# Designing a nanobody against a Methylobacterium nucleotidyltransferase

Target sequence: METEAAAYCRLFKAALVFTHSREDVEDLWRINAETRRRYDLTEVHVADLVQSVRQHLETLRKREIRGA

Starting nanobody, numbered sequentially along its chain: QVQLQESGGGLVMTGGSLRLSCAVSGRTFSIGLMAWFRQAPGKEREFVSGMLWEATPSYSADSVKDRFTISRDKTKNTVYLQMNSLKPEDTAVYYCAALARRRLLLDFRPEYFDYWGQGTQVTVSS

Predicted starting complex, target first:
């Protein structure tokens, strides 16, 4: 049984595919700030999201270097 | 900018199946979220199932989670709702809705959605 908080986290992480720059990622995070608070996320949920954001930013950084 | 047109509603027996379609036209590149909502007589519009336009993950309300599946075919610009094991309480007008990607708010409250179809009636008889 997936909780609303868990479903939100899964969808947020998937939404990172729409982001192609650090600015995109930061906008996605900022726009969803109120929604994250409303889903009553635990510290574990938030840490998981932050880790996923960091990993995605590293992927974008590596693509930028290689495509140069 | 974006136009949505539902189809596929109708009368079906309890336990039956039905597939709704939502034809999406206009500036489809601008879509972030797609969702199905429903409204039964005397009730407020409620979320049914939703998905990201550009990704595979989806989310469904607990009441339909194991019975309804949202999907899309981007080559046809169409979103589907496959409804299985239908019950009389699924009787409602079903709406397709879209939320623009420029403000990709991952929230399935109906007031956040930018575009709406006209709705299609689903009636489940016992």
């Amino acid at each position: 049984m997936e909780t609303e908080a868990a479903a939100y986290c899964r969808l947020f992480k998937a939404a990172l595919v729409f982001t192609h720059s650090r600015e995109d990622v930061e906008d996605l995070w900022r726009i969803n700030a109120e929604t994250r608070r409303r889903y009553d996320l635990t510290e574990v949920h938030v840490a998981d999201l932050v880790q996923s954001v960091r990993q995605h930013l590293e992927t974008l950084r590596k693509r930028e270097i290689r495509g140069a | 900018q974006v136009q949505l047109q539902e189809s596929g509603g109708g009368l079906v027996m309890t336990g039956g199946s039905l597939r709704l379609s939502c034809a999406v036209s206009g500036r489809t590149f601008s879509i972030g979220l797609m969702a199905w909502f429903r409204q039964a007589p005397g009730k407020e519009r409620e979320f049914v199932s939703g998905m990201l336009w550009e990704a595979t993950p989806s989310y469904s309300a607990d009441s339909v989670k194991d019975r309804f599946t949202i999907s899309r075919d981007k080559t046809k610009n169409t979103v589907y709702l496959q409804m299985n094991s239908l019950k009389p309480e699924d009787t409602a007008v079903y709406y397709c809705a879209a939320l623009a990607r420029r403000r990709l708010l991952l929230d399935f409250r109906p007031e956040y959605f930018d575009y709406w179809g006209q709705g299609t009636q689903v009636t489940v008889s016992s």

All structures and binding effects here are model predictions, and experiments might show something different.

## P to A at 57, Y to F at 59

Q: Is predicted binding impaired by P to A at position 57 and Y to F at position 59, both in the binder's CDR2?

A: Not at all; it is enhanced, and this candidate becomes the parent sequence. Position 57 trades target A14 for L11. F59 keeps target A7 and adds E4 and Y39, while binder K65 gains a hydrogen bond to the target's E2 backbone. Either swap could be responsible.

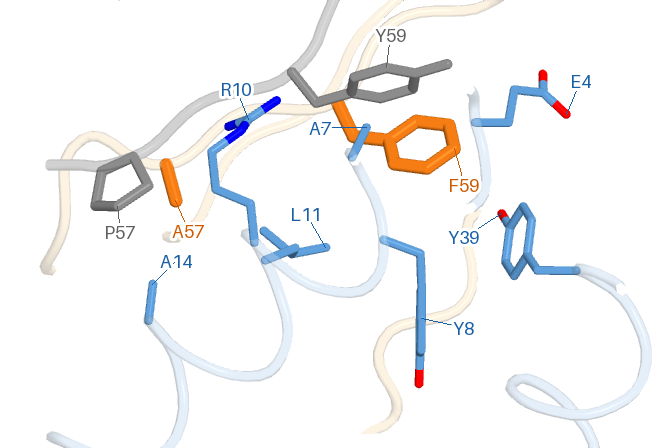
Positions 57 (P to A) and 59 (Y to F) near target A7, L11 and Y39, with old side chains gray, new ones orange and target residues blue. Only one of the repeated predictions is pictured each time, with dashes for its possible hydrogen bonds; the text follows the consensus of the predictions, so the two can differ.

## L to W at 105, L to S at 106

Q: In CDR3, are L to W at position 105 and L to S at position 106 tolerated without loss of predicted affinity?

A: No, much is lost, so the parent sequence stays. L105 lies against target I31 and N32, and L106 against L11, F12, A15 and N32. The candidate cannot be placed reliably, perhaps because small, polar serine suits that greasy patch poorly.

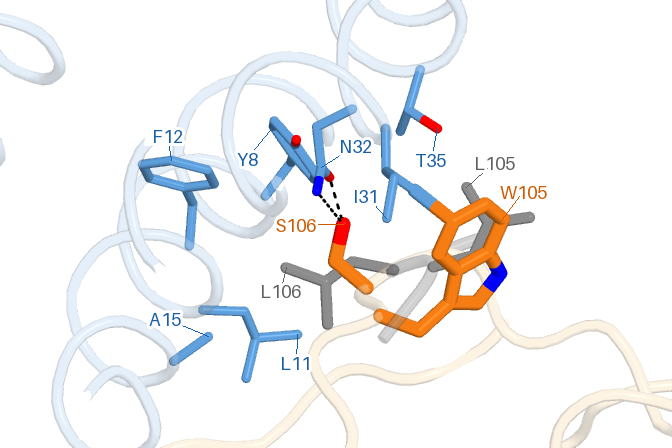
The swaps to W105 and S106 beside target F12, I31 and N32.

## R to E at 103, D to W at 107

Q: How do R to E at position 103 and D to W at position 107, in CDR3, affect computed binding strength?

A: It falls sharply, and the candidate is dropped. R103 touches target I31, while D107 hydrogen-bonds to T35 and forms a salt bridge with R38. Tryptophan cannot supply that charge, a possible reason why no dependable binding pose emerges.

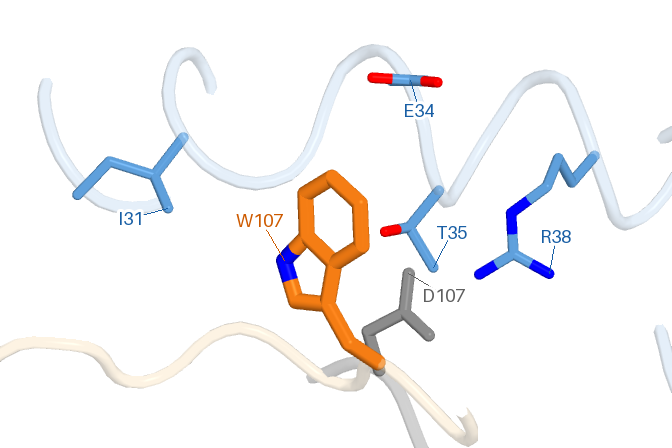
D to W at 107, laid onto the parent's pose near target T35 and R38.

## R to W at 103, D to Y at 107

Q: Is predicted binding lost with R to W at position 103 and D to Y at position 107?

A: Yes, it declines; we keep the parent sequence. W103 makes no lasting contact. Y107 rests on target T35 and R38 without the hydrogen bond or salt bridge, and binder R109 leaves R38. Packing alone seems a poor substitute for aspartate's polar bonds.

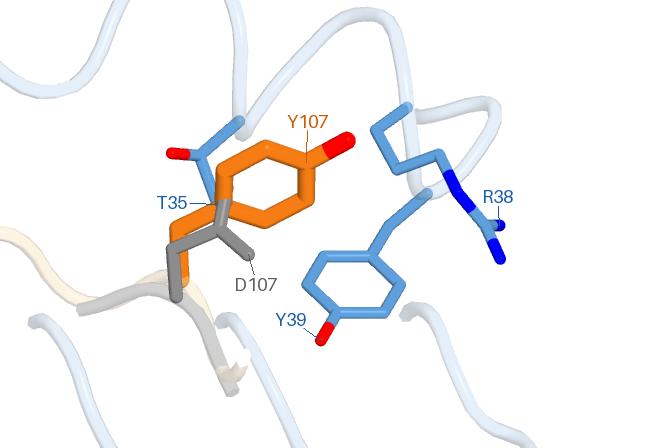
D to Y at 107 beside target T35 and R38.

## E to I at 54, F to Y at 59

Q: True or false: in CDR2, E to I at position 54 and F to Y at position 59 would boost predicted affinity.

A: True, and this is the new parent sequence. E54 touches target F18, whereas I54 covers V17 too, a natural hydrophobic match. The restored Y59 keeps target A7 but gives up E4 and Y39, so isoleucine is the likelier, though unproven, contributor.

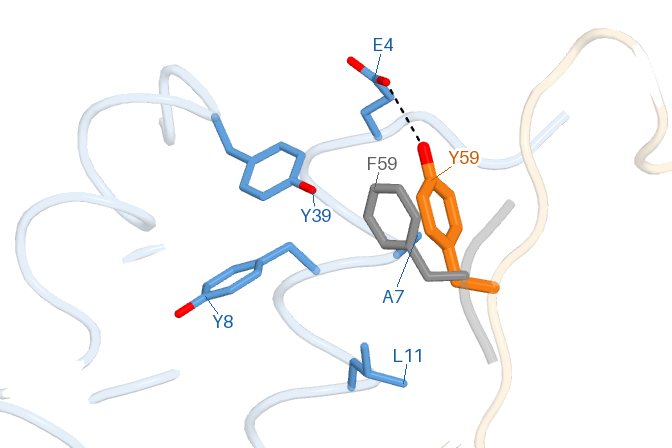
F to Y at 59 near target E4, A7 and Y39.

## A to P at 57, R to P at 101

Q: Is modelled binding impaired by A to P at position 57 in CDR2 and R to P at position 101 in CDR3?

A: Yes, severely, and neither swap is kept. P57 sits on target R10 and A14, which alanine only grazes, and P101 retains F18. However, binder L104 trades target L28 for A15, and binder D62 nears the like-charged target E4. The starting design accommodates P57, so P101 may be distorting CDR3.

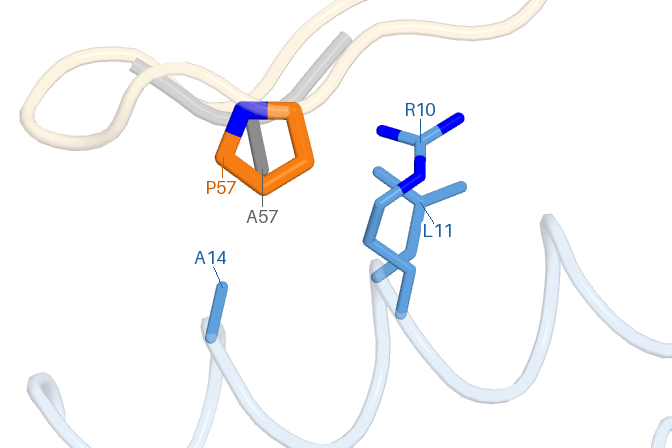
A to P at 57 beside target R10, L11 and A14.

## A to L at 55, L to V at 104

Q: Are A to L at position 55 in CDR2 and L to V at position 104 in CDR3 tolerated without loss of predicted affinity?

A: No, it drops steeply; the parent sequence stands. L55 reaches target A14 and V17, where alanine merely brushes V17, but binder L52 loses F18. V104 keeps target F18 and its backbone bond to N32, yet seems too short for L28.

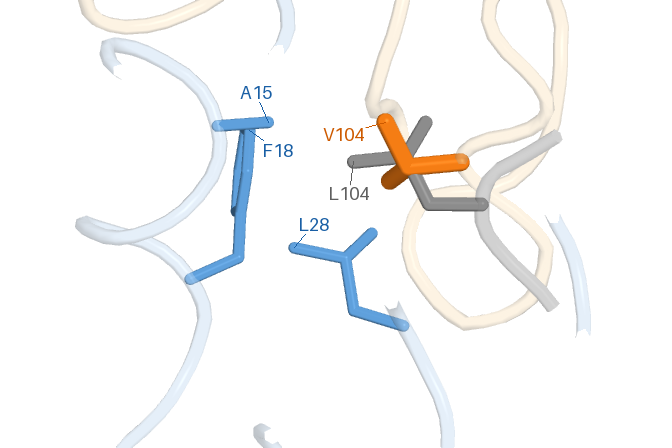
L to V at 104 near target F18 and L28.

## I to E at 54, R to P at 109

Q: What do I to E at position 54 and, in CDR3, R to P at position 109 do to computed binding strength?

A: It decreases greatly, so both are discarded. I54 covers target V17 and F18, and R109 lies against R38, but the candidate has no trustworthy pose. Earlier designs dock with E54, which casts more suspicion on proline's backbone constraint.

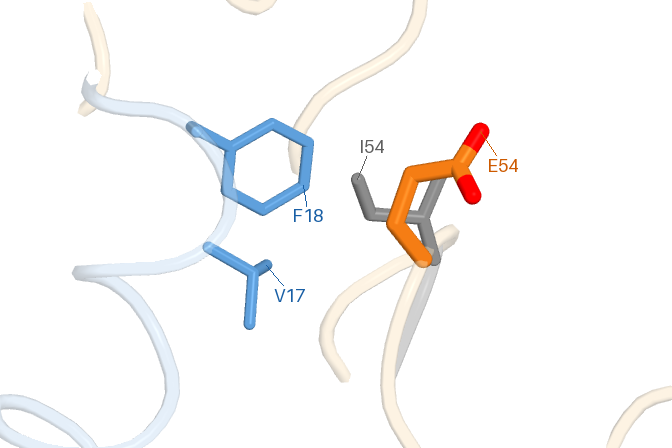
I to E at 54 beside target V17 and F18.

## G to F at 32, F to W at 108

Q: Is predicted binding lost with G to F at position 32 in CDR1 and F to W at position 108 in CDR3?

A: No, there is a large gain, and this becomes the parent sequence. G32 hardly reaches target F18, while F32 presses on both A15 and F18. W108 keeps target L11. Nearby, binder L104 releases F18, and L106 exchanges A15 for L11. The new ring plausibly fills empty hydrophobic space, although W108 may also help.

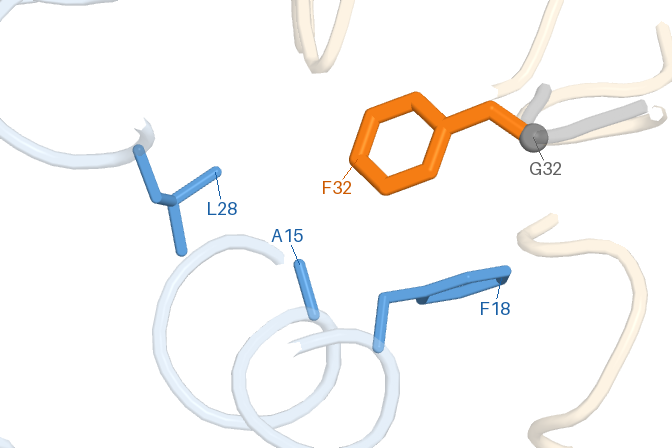
G to F at 32 beside target A15 and F18.

## S to D at 58, L to A at 105

Q: True or false: S to D at position 58 in CDR2 and L to A at position 105 would raise predicted affinity.

A: False; it goes down, and the parent sequence stays. Position 58 keeps its backbone hydrogen bond to target R10, with no salt bridge gained. A105 only skims target I31, so losing leucine's packing there may be the cost.

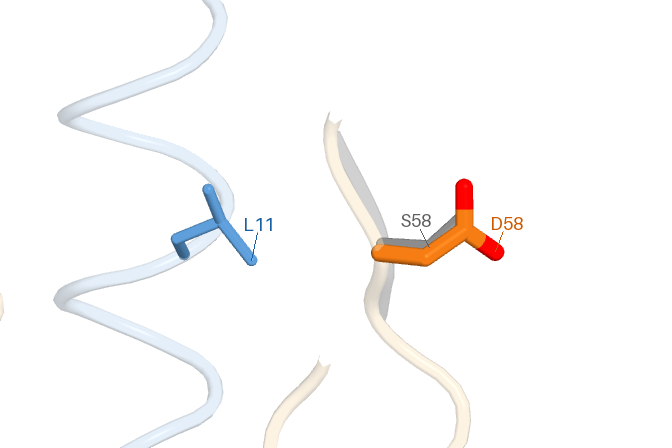
S to D at 58 near target L11.

## F to N at 32, Y to H at 59

Q: Is modelled binding impaired by F to N at position 32 and Y to H at position 59?

A: Yes, and the candidate is set aside. Polar asparagine gives up target A15 and F18, and binder L52 and R101 also lose F18. In the parent sequence, Y59 now hydrogen-bonds to target E4 and touches A7 and L11; histidine loses that bond and L11. Both changes could matter.

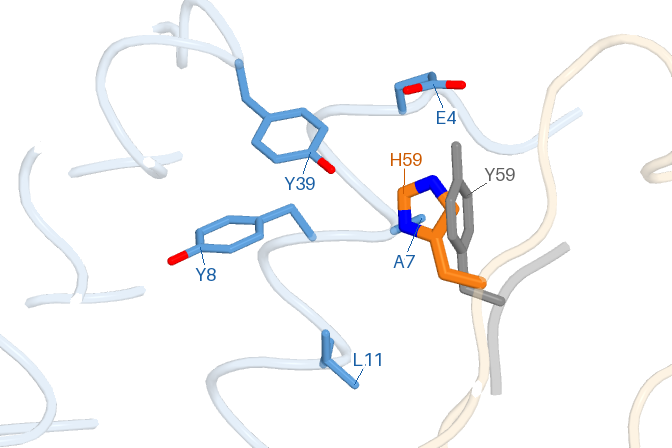
Y to H at 59 near target E4, A7 and L11.

## I to L at 54, R to H at 103

Q: Are I to L at position 54 and R to H at position 103 tolerated without loss of predicted affinity?

A: Yes, it is about unchanged, though the parent sequence is retained. L54 holds target F18 without V17, and position 103 only brushes I31 either way. Binder L104 also loses target L28, so that loss alone need not be costly.

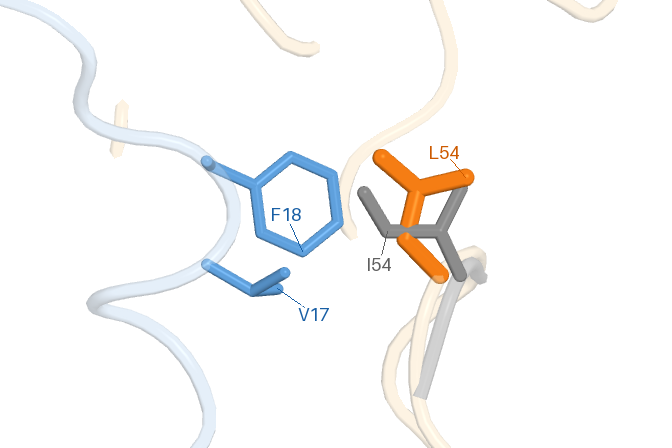
I to L at 54 beside target V17 and F18.

## L to G at 106, R to Y at 109

Q: How does computed binding strength respond to L to G at position 106 and R to Y at position 109?

A: It plunges, and neither swap survives. L106 nestles against target Y8, L11 and F12 and bonds through its backbone to N32. Glycine keeps none of this, Y109 leaves target R38, and the binder shifts. This suggests L106 is an anchor.

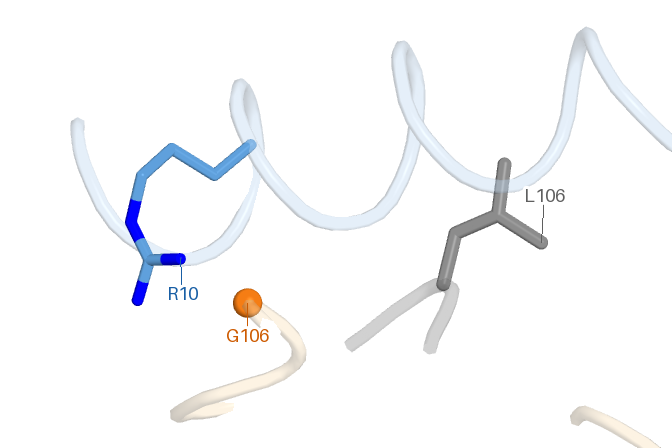
L to G at 106 near target R10, with the parent laid onto the candidate's pose.

## Y to D at 59, R to E at 109

Q: Is predicted binding lost with Y to D at position 59 and R to E at position 109?

A: Yes, it declines; the parent sequence remains. D59 keeps only target L11, losing A7 and the bond to E4, while binder W108 loses L11. E109 might be expected to attract target R38, which R109 touches despite their like charges, but it forms no stable contact.

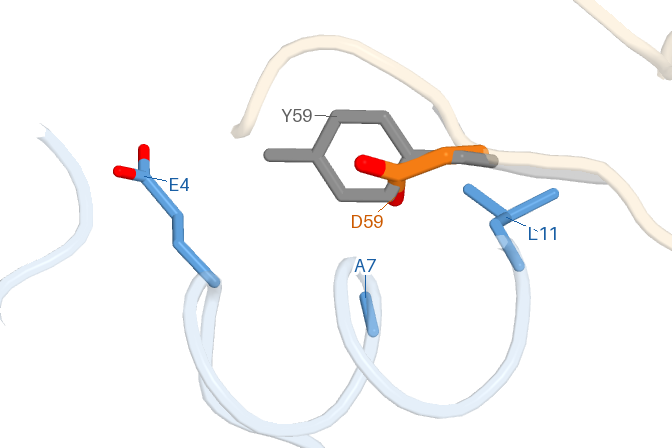
Y to D at 59 near target E4, A7 and L11.

## Y to I at 59, L to E at 105

Q: True or false: Y to I at position 59 and L to E at position 105 would boost predicted affinity.

A: False; it falls a long way, and we keep the parent sequence. I59 retains target A7 and L11 but cannot bond to E4. E105 still touches hydrophobic target I31, probably an awkward place for charge. Binder D107 loses target T35, and R109 loses R38.

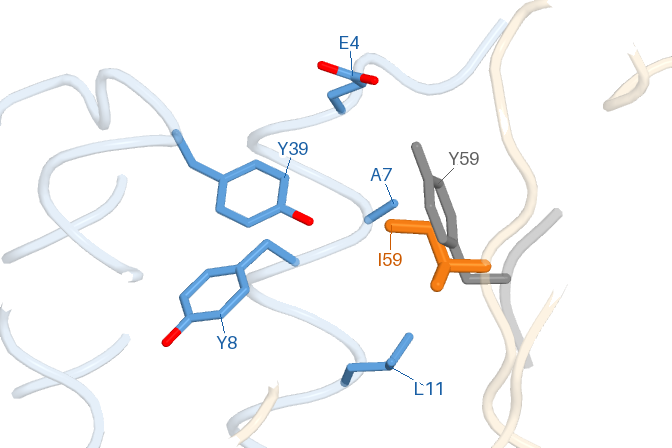
Y to I at 59 near target E4, A7 and L11.

## Y to I at 59, L to P at 106

Q: Is modelled binding impaired by Y to I at position 59 and L to P at position 106?

A: Yes, heavily, so this candidate is dropped. I59 touches only target L11. The binder shifts, carrying P106 to target T35, R38 and Y39, while binder L104 takes over Y8, L11 and F12. Refilling that patch apparently does not make up for the displaced loop.

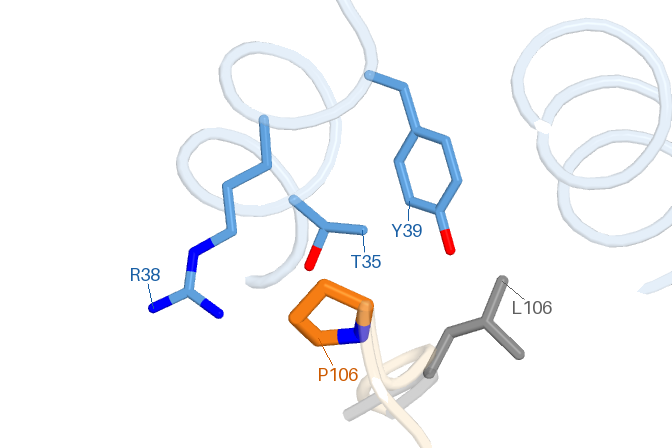
L to P at 106 near target T35, R38 and Y39, with the parent laid onto the candidate's pose.

## L to W at 104, R to K at 109

Q: Are L to W at position 104 and R to K at position 109 tolerated without loss of predicted affinity?

A: No, it decreases, and the parent sequence stands. W104 keeps target D27, L28 and the backbone bond to N32, adding F18, T19, D24 and I31. K109 meets target R38 as arginine does. These contacts do not explain the decline.

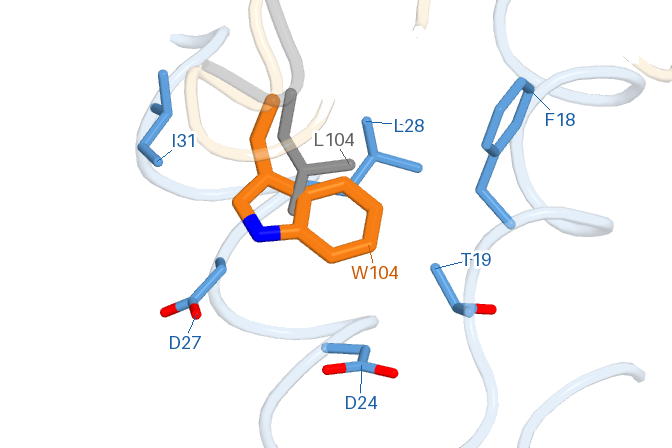
L to W at 104 among target F18, D24, D27 and L28.

## What the predictions favor

The best design, predicted to bind far better than the start, carries F32, I54, A57 and W108: QVQLQESGGGLVMTGGSLRLSCAVSGRTFSIFLMAWFRQAPGKEREFVSGMLWIATASYSADSVKDRFTISRDKTKNTVYLQMNSLKPEDTAVYYCAALARRRLLLDWRPEYFDYWGQGTQVTVSS

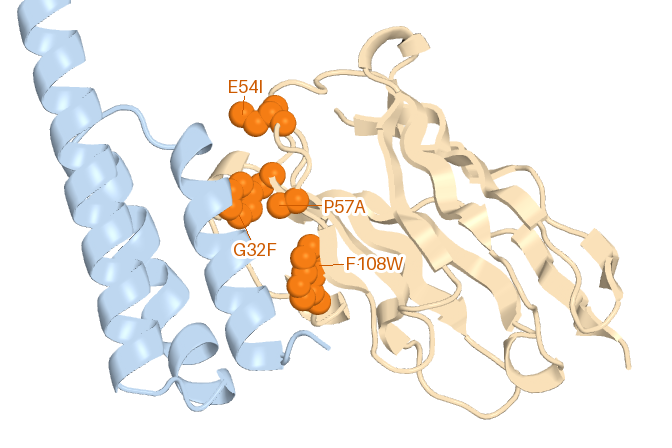
The final complex, with the target pale blue, the binder pale orange and changed side chains as orange spheres.

Because every candidate pairs swaps, individual preferences are inferences. The predictions favor hydrophobic cover for the target's A14, A15, V17 and F18, supplied by binder F32, L52 and I54 or L54, with R101 alongside. They favor leucines at 104, 105 and 106, against target L28, I31 and the Y8, L11 and F12 patch respectively, and an aromatic at 108 on L11.

Polar contacts complete the modelled interface: binder D107 to target T35 and R38, Y59 to E4, and backbone bonds from 58 to R10 and from 104 and 106 to N32. Position 103 accepts arginine or histidine, and no candidate replacing R109 improves.

The predictions argue against prolines in CDR3, shrinking its leucines, replacing D107 with an aromatic, or putting polar side chains at 32, 105 or 106. Extra bulk, as with W104, can add contacts without improving predicted binding.